The target was a HEAT repeat domain-containing protein from Hyphomicrobiales.

Target sequence, possibly a single domain of the protein: MYIEKDALVGRCEPVSARVVRAAHLARQCVDQHQPDQVRAQAEAALTLLLDDPSPKVRMAMADVLSTSVHSPLHIVTALVADQPEVAGYILARSTLLNDADLIDRVAYGAPTMQVLIAARPHVSFAVSAAIAELGSNDAVD

Starting nanobody (VHH), numbered sequentially along the chain: QVQLVESGGGLVQAGGSLRLSCAASGFTFSIYSIYWYRQAPGKEREWVAAIFFLGDDTEYADSVKGRFTISRDNAKNTVYLQMNSLKPEDTAVYYCYVTLGRDYWGQGTQVTVSA

The two are predicted to dock like this:
């Protein structure tokens, strides 16, 4: 929409408007019916939004991007390294992470991250074994 | 088969209340954020509210903040939109929405607010 025009008048855009813009940009970025230039511009804008101070804004883009195989890997990688409320979207849903990535997050993650990884629709034996080895009852099936 | 089925719409006088429901199936409801959008005749579909799956955080469009409340019941795979202090400007078809790599929309439920 025209949120950019409102942001230029010397006032911070409210979180609610930035949430909408982040989700919209994420949908444009992964929508294969959009022209390449529109998708590239959305990707550039999302890359800047990785630094948005509100986790709700970063959660909104993660929510969309975690469900698409077309999501830019560098953005997904940054989101999975974000705080748990944001990273959890990627850990629970993204198919762009391989077993090594998931196992690393199990090894370093808080119990809530382990539970989210265990909740994925399909978890490989290697990932399941890593969860079980850490002994977290919250993460095991 | 991903399905979203809205219900609870109707005709209500200004100042009144309605509670919309969105029954979801065909996906693991508890790990997805759910959104409400609305579309008035002749206008673009606009976002109304979101409920994020982590932390039960919510966010609202400024035009409905303080009047609408989004909530979810993971045991029933259902999202609700409690709409209070309704205005004629809230008249629209209300849709719930989820993305699972592609966009899924419900059929919508009509809300009509008379003066």

All structures and effects on binding described here were computed from models of the complex, not measured.

The first variant changed the nanobody's Ser33 to Thr in CDR1, where the serine hydrogen-bonded to the target's Asp63 and Tyr89. Computed binding was essentially unchanged, and the starting design remained the parent. Threonine kept both bonds and added packing against Asp63, so its extra methyl group apparently fitted without contributing much.

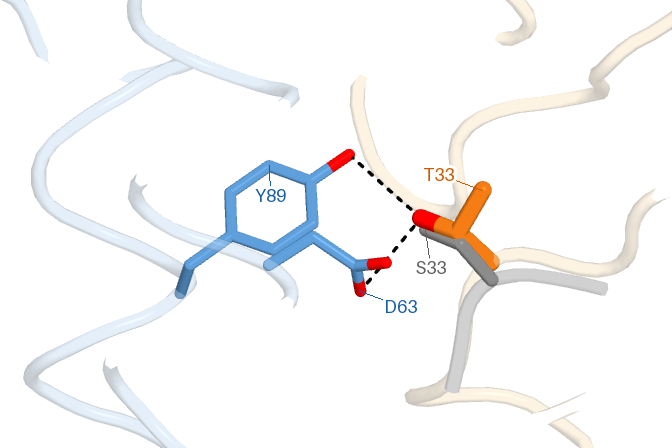
Ser33 to Thr beside the target's Asp63 and Tyr89, with the old side chain gray, the new one orange and target residues blue. Only one of the repeated predictions is pictured each time, with dashes for its possible hydrogen bonds; the text counts only contacts that most of the models share.

The next variant paired Ser33 to Tyr with Thr99 to Asn in CDR3, where the threonine lay against the target's Val64. It scored below the parent and had no reliable pose. Tyrosine may have been too large for the serine's place, or asparagine too polar for the valine, but the effects could not be separated.

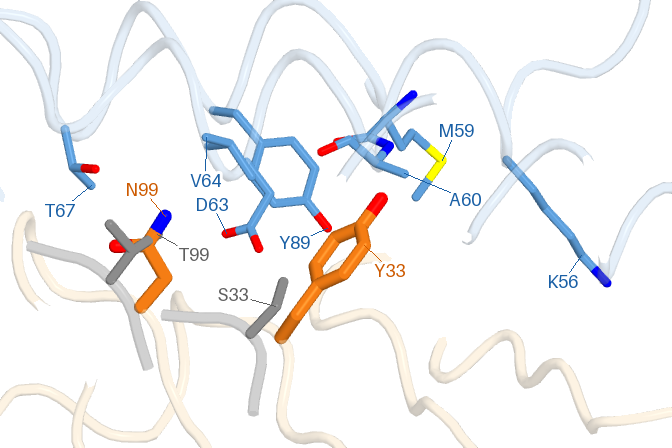
Ser33 to Tyr and Thr99 to Asn, with target residues including Asp63, Val64 and Tyr89.

Thr58 to Tyr altered a CDR2 residue whose backbone hydrogen-bonded to the target's Lys56. The variant scored level with the parent and was not kept. Tyrosine only grazed Lys56, while the nanobody's Asp57 gained a salt bridge to that lysine, perhaps offsetting the lost bond.

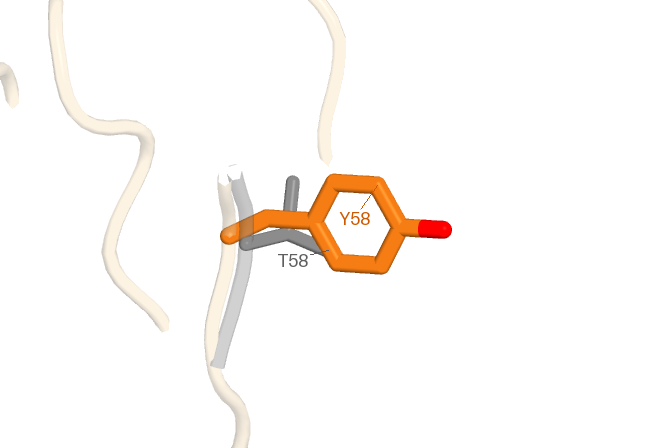
Thr58 to Tyr, with no target residue near enough to be drawn.

Tyr32 to Leu was combined with Phe52 to Leu. In CDR1, Tyr32 had rested on the target's Thr67 and Arg93, and in CDR2, Phe52 had packed against its Met59, Ala60 and Tyr89. This variant was predicted to bind worse, and its placement was uncertain. Leucine is hydrophobic but lacks a broad, flat ring, which may have mattered at either site.

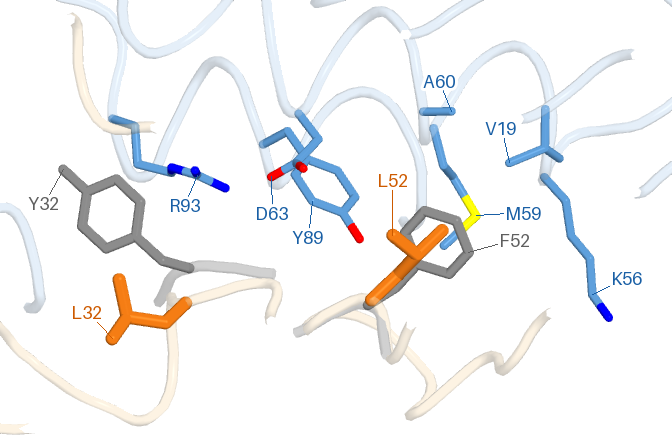
Phe52 to Leu and Tyr32 to Leu, with target residues including Met59, Ala60, Tyr89 and Arg93.

Phe52 to Pro and Thr99 to Ala replaced the ring on the target's Met59, Ala60 and Tyr89 and the side chain on its Val64. Computed binding went down, with no dependable model of the interface. Both replacements removed packing surface, and proline might also have strained the CDR2 backbone.

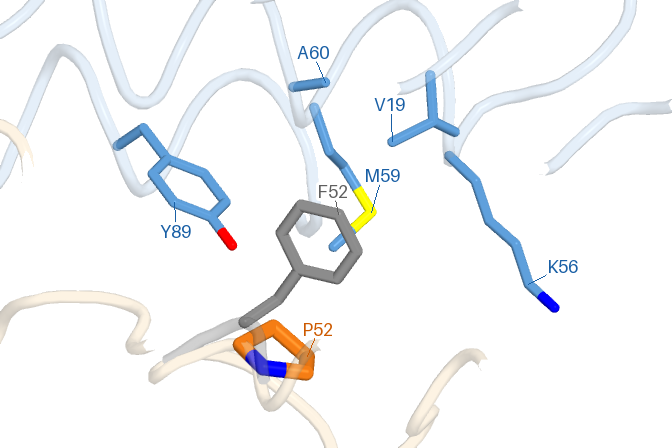
Phe52 to Pro, with the target's Val19, Lys56, Met59, Ala60 and Tyr89.

Ser33 to Tyr was tried again, now with Phe52 to Met. Both original residues touched the target's Tyr89, the serine by a hydrogen bond and the phenylalanine by packing. The variant was expected to be a weaker binder and did not dock convincingly. Crowding at position 33 or exchanging a rigid ring for a flexible chain at 52 could have been responsible.

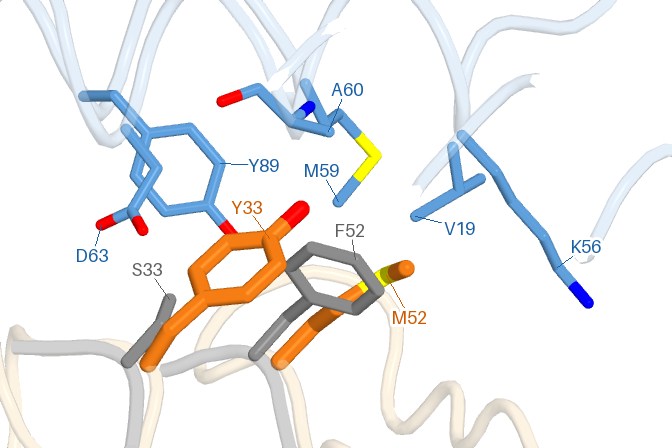
Ser33 to Tyr and Phe52 to Met, with target residues including Met59, Asp63 and Tyr89.

Tyr32 to His and Thr99 to Val changed the residues lying against the target's Thr67 and Arg93 and against its Val64, respectively. The variant scored about the same as the parent, which stayed in place. Histidine packed on Arg93 and hydrogen-bonded to it, valine made only faint contact, and the nanobody's Ser33 lost its bond to Asp63. These gains and losses may have cancelled.

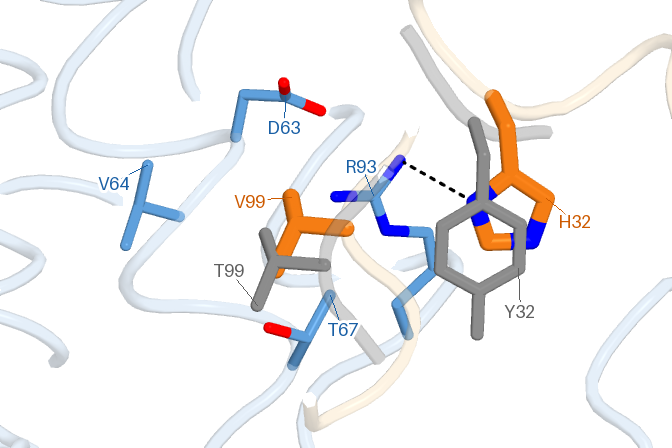
Tyr32 to His and Thr99 to Val, with the target's Asp63, Val64, Thr67 and Arg93.

Ile31 to Glu came with Ser33 to His, both in CDR1. Ile31 had packed on the target's Arg93 and bonded to it through the backbone, while Ser33 had bonded to Asp63 and Tyr89. Computed binding fell, and no trustworthy pose emerged. Glutamate could in principle pair with Arg93, but any such benefit may have been outweighed by lost packing or the bulk of histidine.

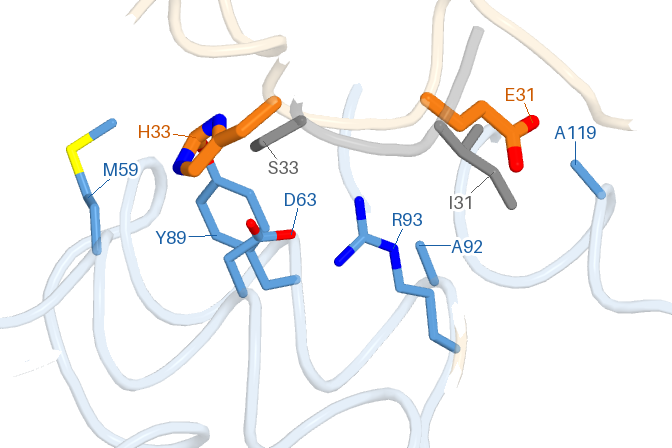
Ser33 to His and Ile31 to Glu, with target residues including Asp63, Tyr89 and Arg93.

Gly101 to Leu added a side chain in CDR3, where the glycine backbone hydrogen-bonded to the target's Thr67. The variant scored below the parent and could not be placed with confidence. The loop may have needed glycine's backbone freedom, or simply lacked room for leucine.

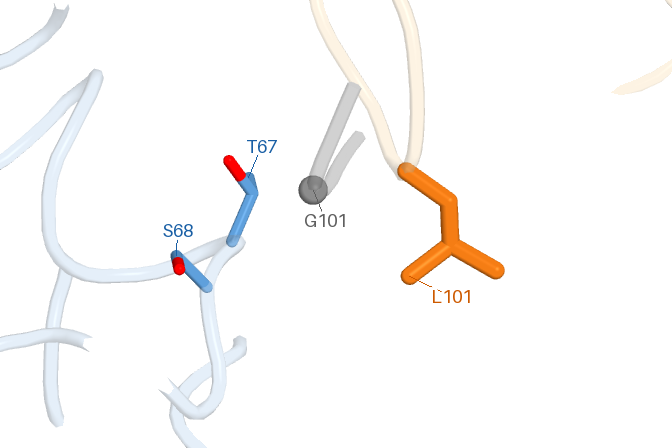
Gly101 to Leu, with the target's Thr67 and Ser68.

Phe52 to Met was next joined by Phe53 to His. Both CDR2 rings had packed on the target's Tyr89, and the Phe53 backbone also hydrogen-bonded to it. The variant was predicted to bind worse, with an uncertain interface. Reducing the nonpolar ring surface around Tyr89 was a plausible cause, though neither replacement could be blamed alone.

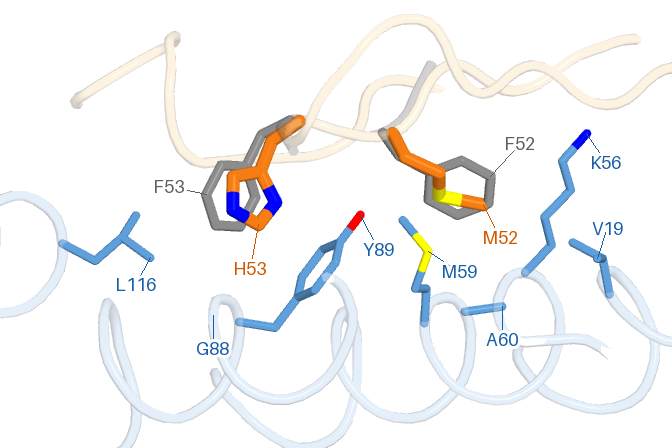
Phe52 to Met and Phe53 to His, with target residues including Met59, Gly88 and Tyr89.

Ile31 to Tyr and Phe53 to Trp enlarged the residues touching the target's Arg93 and Tyr89, respectively. Computed binding held roughly steady, and neither was carried forward. Both kept their backbone bonds, with Tyr31 also reaching the target's Ala119 and Trp53 its Ala92 and Leu116. The nanobody's Leu54 gained a backbone bond to Tyr89, but Ser33 and Phe52 lost their contacts with it. The larger rings seemed to redistribute contact without a net benefit.

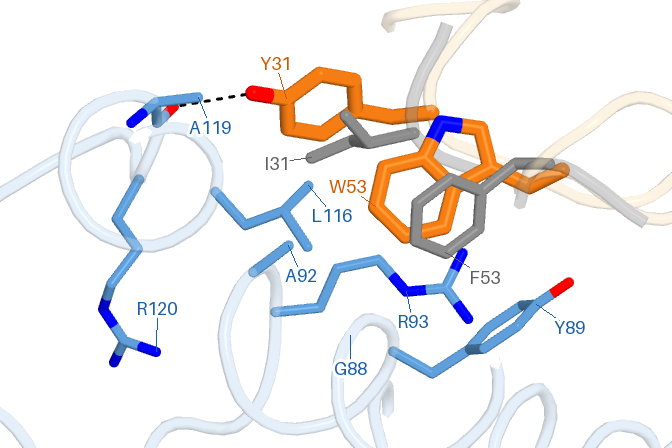
Phe53 to Trp and Ile31 to Tyr, with target residues including Tyr89, Arg93, Leu116 and Ala119.

Tyr32 to Trp was made alone, at the position resting on the target's Thr67 and Arg93. This variant was expected to be a weaker binder and yielded no reliable pose. Since histidine had been tolerated here in a paired variant, tryptophan's double ring was probably too bulky.

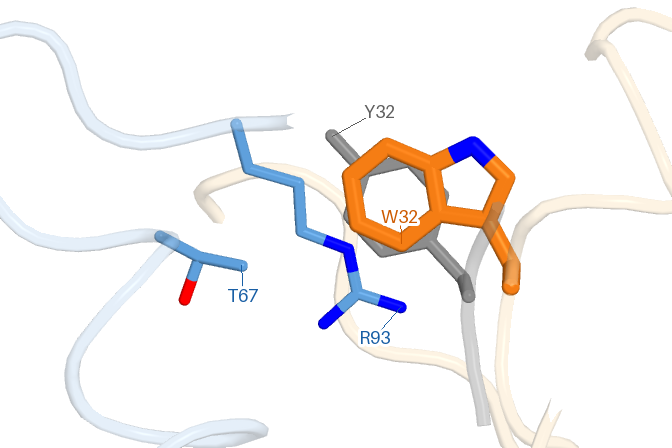
Tyr32 to Trp, with the target's Thr67 and Arg93.

Thr99 to Tyr replaced the small CDR3 side chain on the target's Val64. The variant scored far above the parent and became the new parent. Tyrosine kept the Val64 contact and extended to the target's Arg27, although the nanobody's Gly101 lost its backbone bond to Thr67. An aromatic ring can cover both a valine and the long flank of an arginine, and that reach, which asparagine, alanine and valine lacked, likely explained the gain.

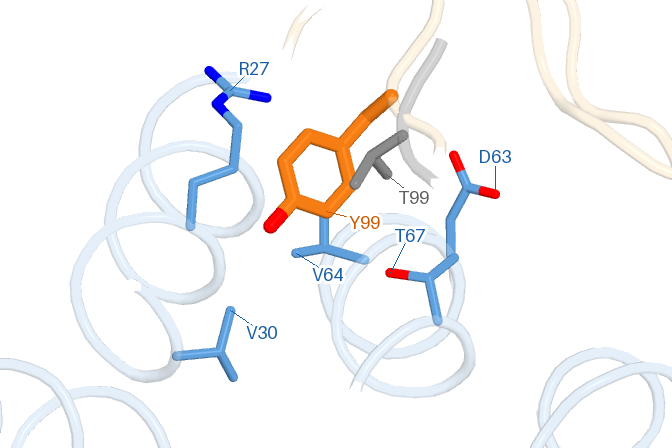
Thr99 to Tyr, with the target's Arg27, Val30, Asp63, Val64 and Thr67.

On this parent, Phe52 to His and Phe53 to Ser changed the two rings packed around the target's Tyr89. Computed binding went down sharply, and the pose was no longer dependable. Smaller, polar side chains were probably a poor match for the largely nonpolar surface of the target's Met59, Ala60 and Tyr89.

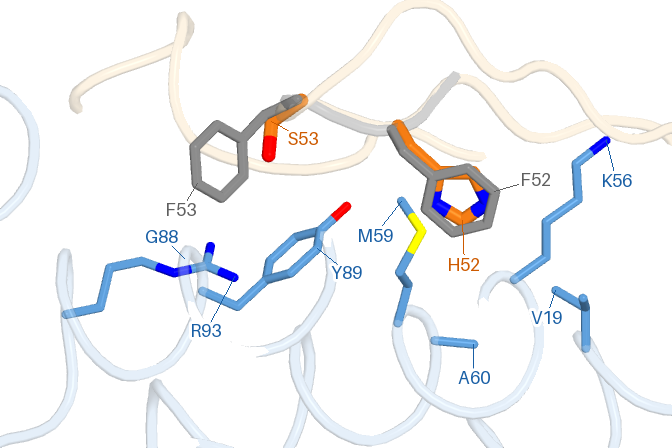
Phe52 to His and Phe53 to Ser, with target residues including Met59, Ala60 and Tyr89.

Phe52 to Arg was paired with Leu54 to Tyr. Phe52 had covered that same patch, and its CDR2 neighbor Leu54 had lain against the target's Glu85, Gly88, Tyr89 and Leu116. The variant was predicted to bind far worse and found no convincing pose. Arginine would have put a positive charge on a nonpolar surface near the target's Lys56, a likely penalty, although the tyrosine may have contributed.

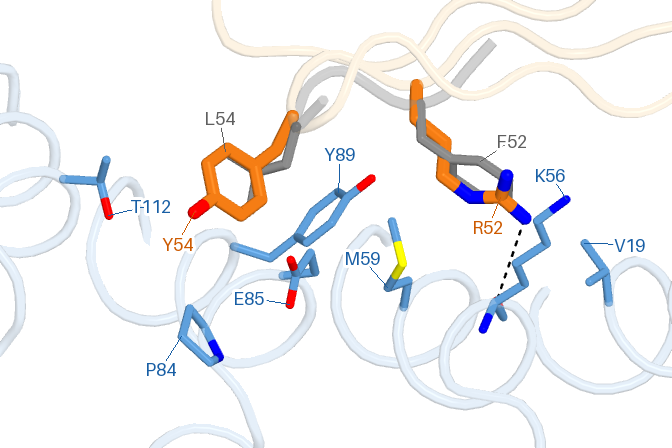
Leu54 to Tyr and Phe52 to Arg, with target residues including Lys56, Met59, Glu85 and Tyr89.

Tyr32 to Phe was combined with Leu100 to Asn in CDR3. In this parent, Tyr32 packed on the target's Arg93, while Leu100 just brushed its Thr67. Computed binding went up, and both replacements were carried forward. The new side chains made much the same contacts as the old, but the nanobody's Gly101 regained its backbone bond to Thr67. CDR3 may have settled more favorably, though neither replacement could be credited separately.

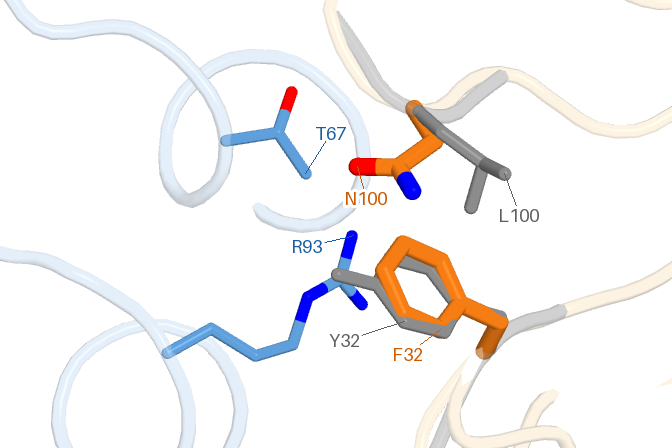
Tyr32 to Phe and Leu100 to Asn, with the target's Thr67 and Arg93.

Ile31 to Met and Phe32 to Thr changed two CDR1 residues that packed on the target's Arg93. The variant scored above the parent and took its place. Met31 kept only the backbone bond to Arg93, and Thr32 hardly reached it. The nanobody's Phe53 now packed on Ala92 and Arg93, and its Phe52 exchanged Lys56 for Val19, while hydrogen bonds from Ser33 to Tyr89 and Tyr35 to Asp63 disappeared. A slimmer CDR1 may have let CDR2 seat better, but these mixed changes did not clearly explain the gain.

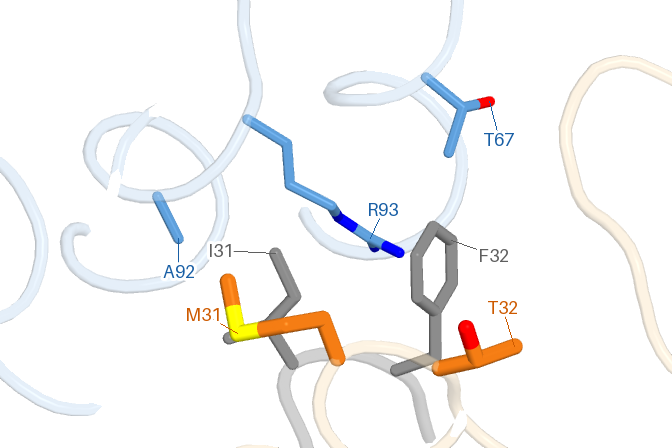
Ile31 to Met and Phe32 to Thr, with the target's Thr67, Ala92 and Arg93.

Ser33 to Asn came with Leu54 to Phe. Ser33 had bonded to the target's Asp63, and Leu54 had packed on its Gly88, Tyr89 and Leu116, with a backbone bond to Tyr89. Computed binding barely moved, so the parent was retained. Asparagine bonded to both Asp63 and Tyr89, and phenylalanine extended the packing to Glu85 but lost the backbone bond. Other contacts shifted both ways, including loss of the bond between the nanobody's Asp62 and the target's Ser16, suggesting an even trade.

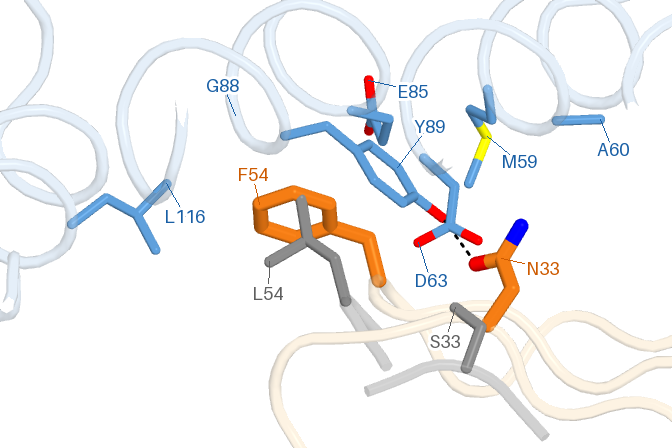
Leu54 to Phe and Ser33 to Asn, with target residues including Asp63, Glu85, Tyr89 and Leu116.

The best design carried Ile31 to Met, Tyr32 to Thr, Thr99 to Tyr and Leu100 to Asn. It was predicted to bind far better than the starting nanobody, with a confidently modelled interface.

Its sequence: QVQLVESGGGLVQAGGSLRLSCAASGFTFSMTSIYWYRQAPGKEREWVAAIFFLGDDTEYADSVKGRFTISRDNAKNTVYLQMNSLKPEDTAVYYCYVYNGRDYWGQGTQVTVSA

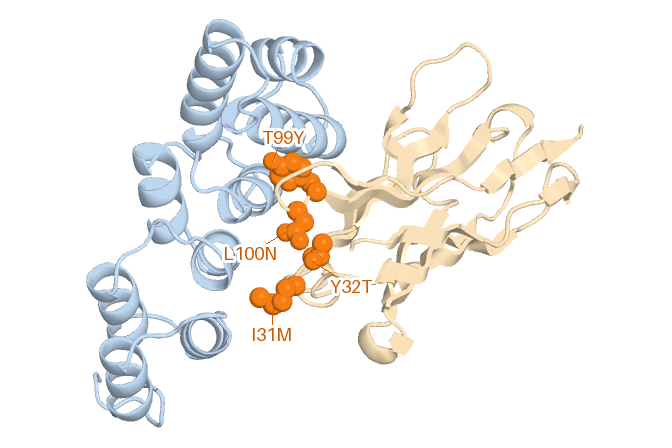
The whole final complex, with the target pale blue, the nanobody pale orange and side chains differing from the start as orange spheres.

The predictions favored a hydrophobic CDR2 around the target's Tyr89, with Phe52 also covering Val19, Met59 and Ala60, Phe53 reaching Ala92 and Arg93, and Leu54 meeting Gly88 and Leu116. Larger rings were tolerated at 53 and 54 in some variants. Every variant lacking Phe52 scored lower, although each also carried another replacement. The clearest gain came from tyrosine at nanobody position 99, spanning the target's Arg27 and Val64, with Tyr97 also on Arg27.

At nanobody position 33, the models favored a small polar side chain facing the target's Asp63. Position 31 contributed a backbone bond to Arg93, and 32 did not need a ring. The nanobody's Trp47, Thr58, Glu59 and Asp62 supported the interface along the target's Ser16, Val19, Val20 and Lys56, but of these only Thr58 was varied. The predictions argued against tryptophan at 32 and leucine in place of Gly101 and, less conclusively, against rings at 33, small or polar residues at 53 and any replacement of Phe52.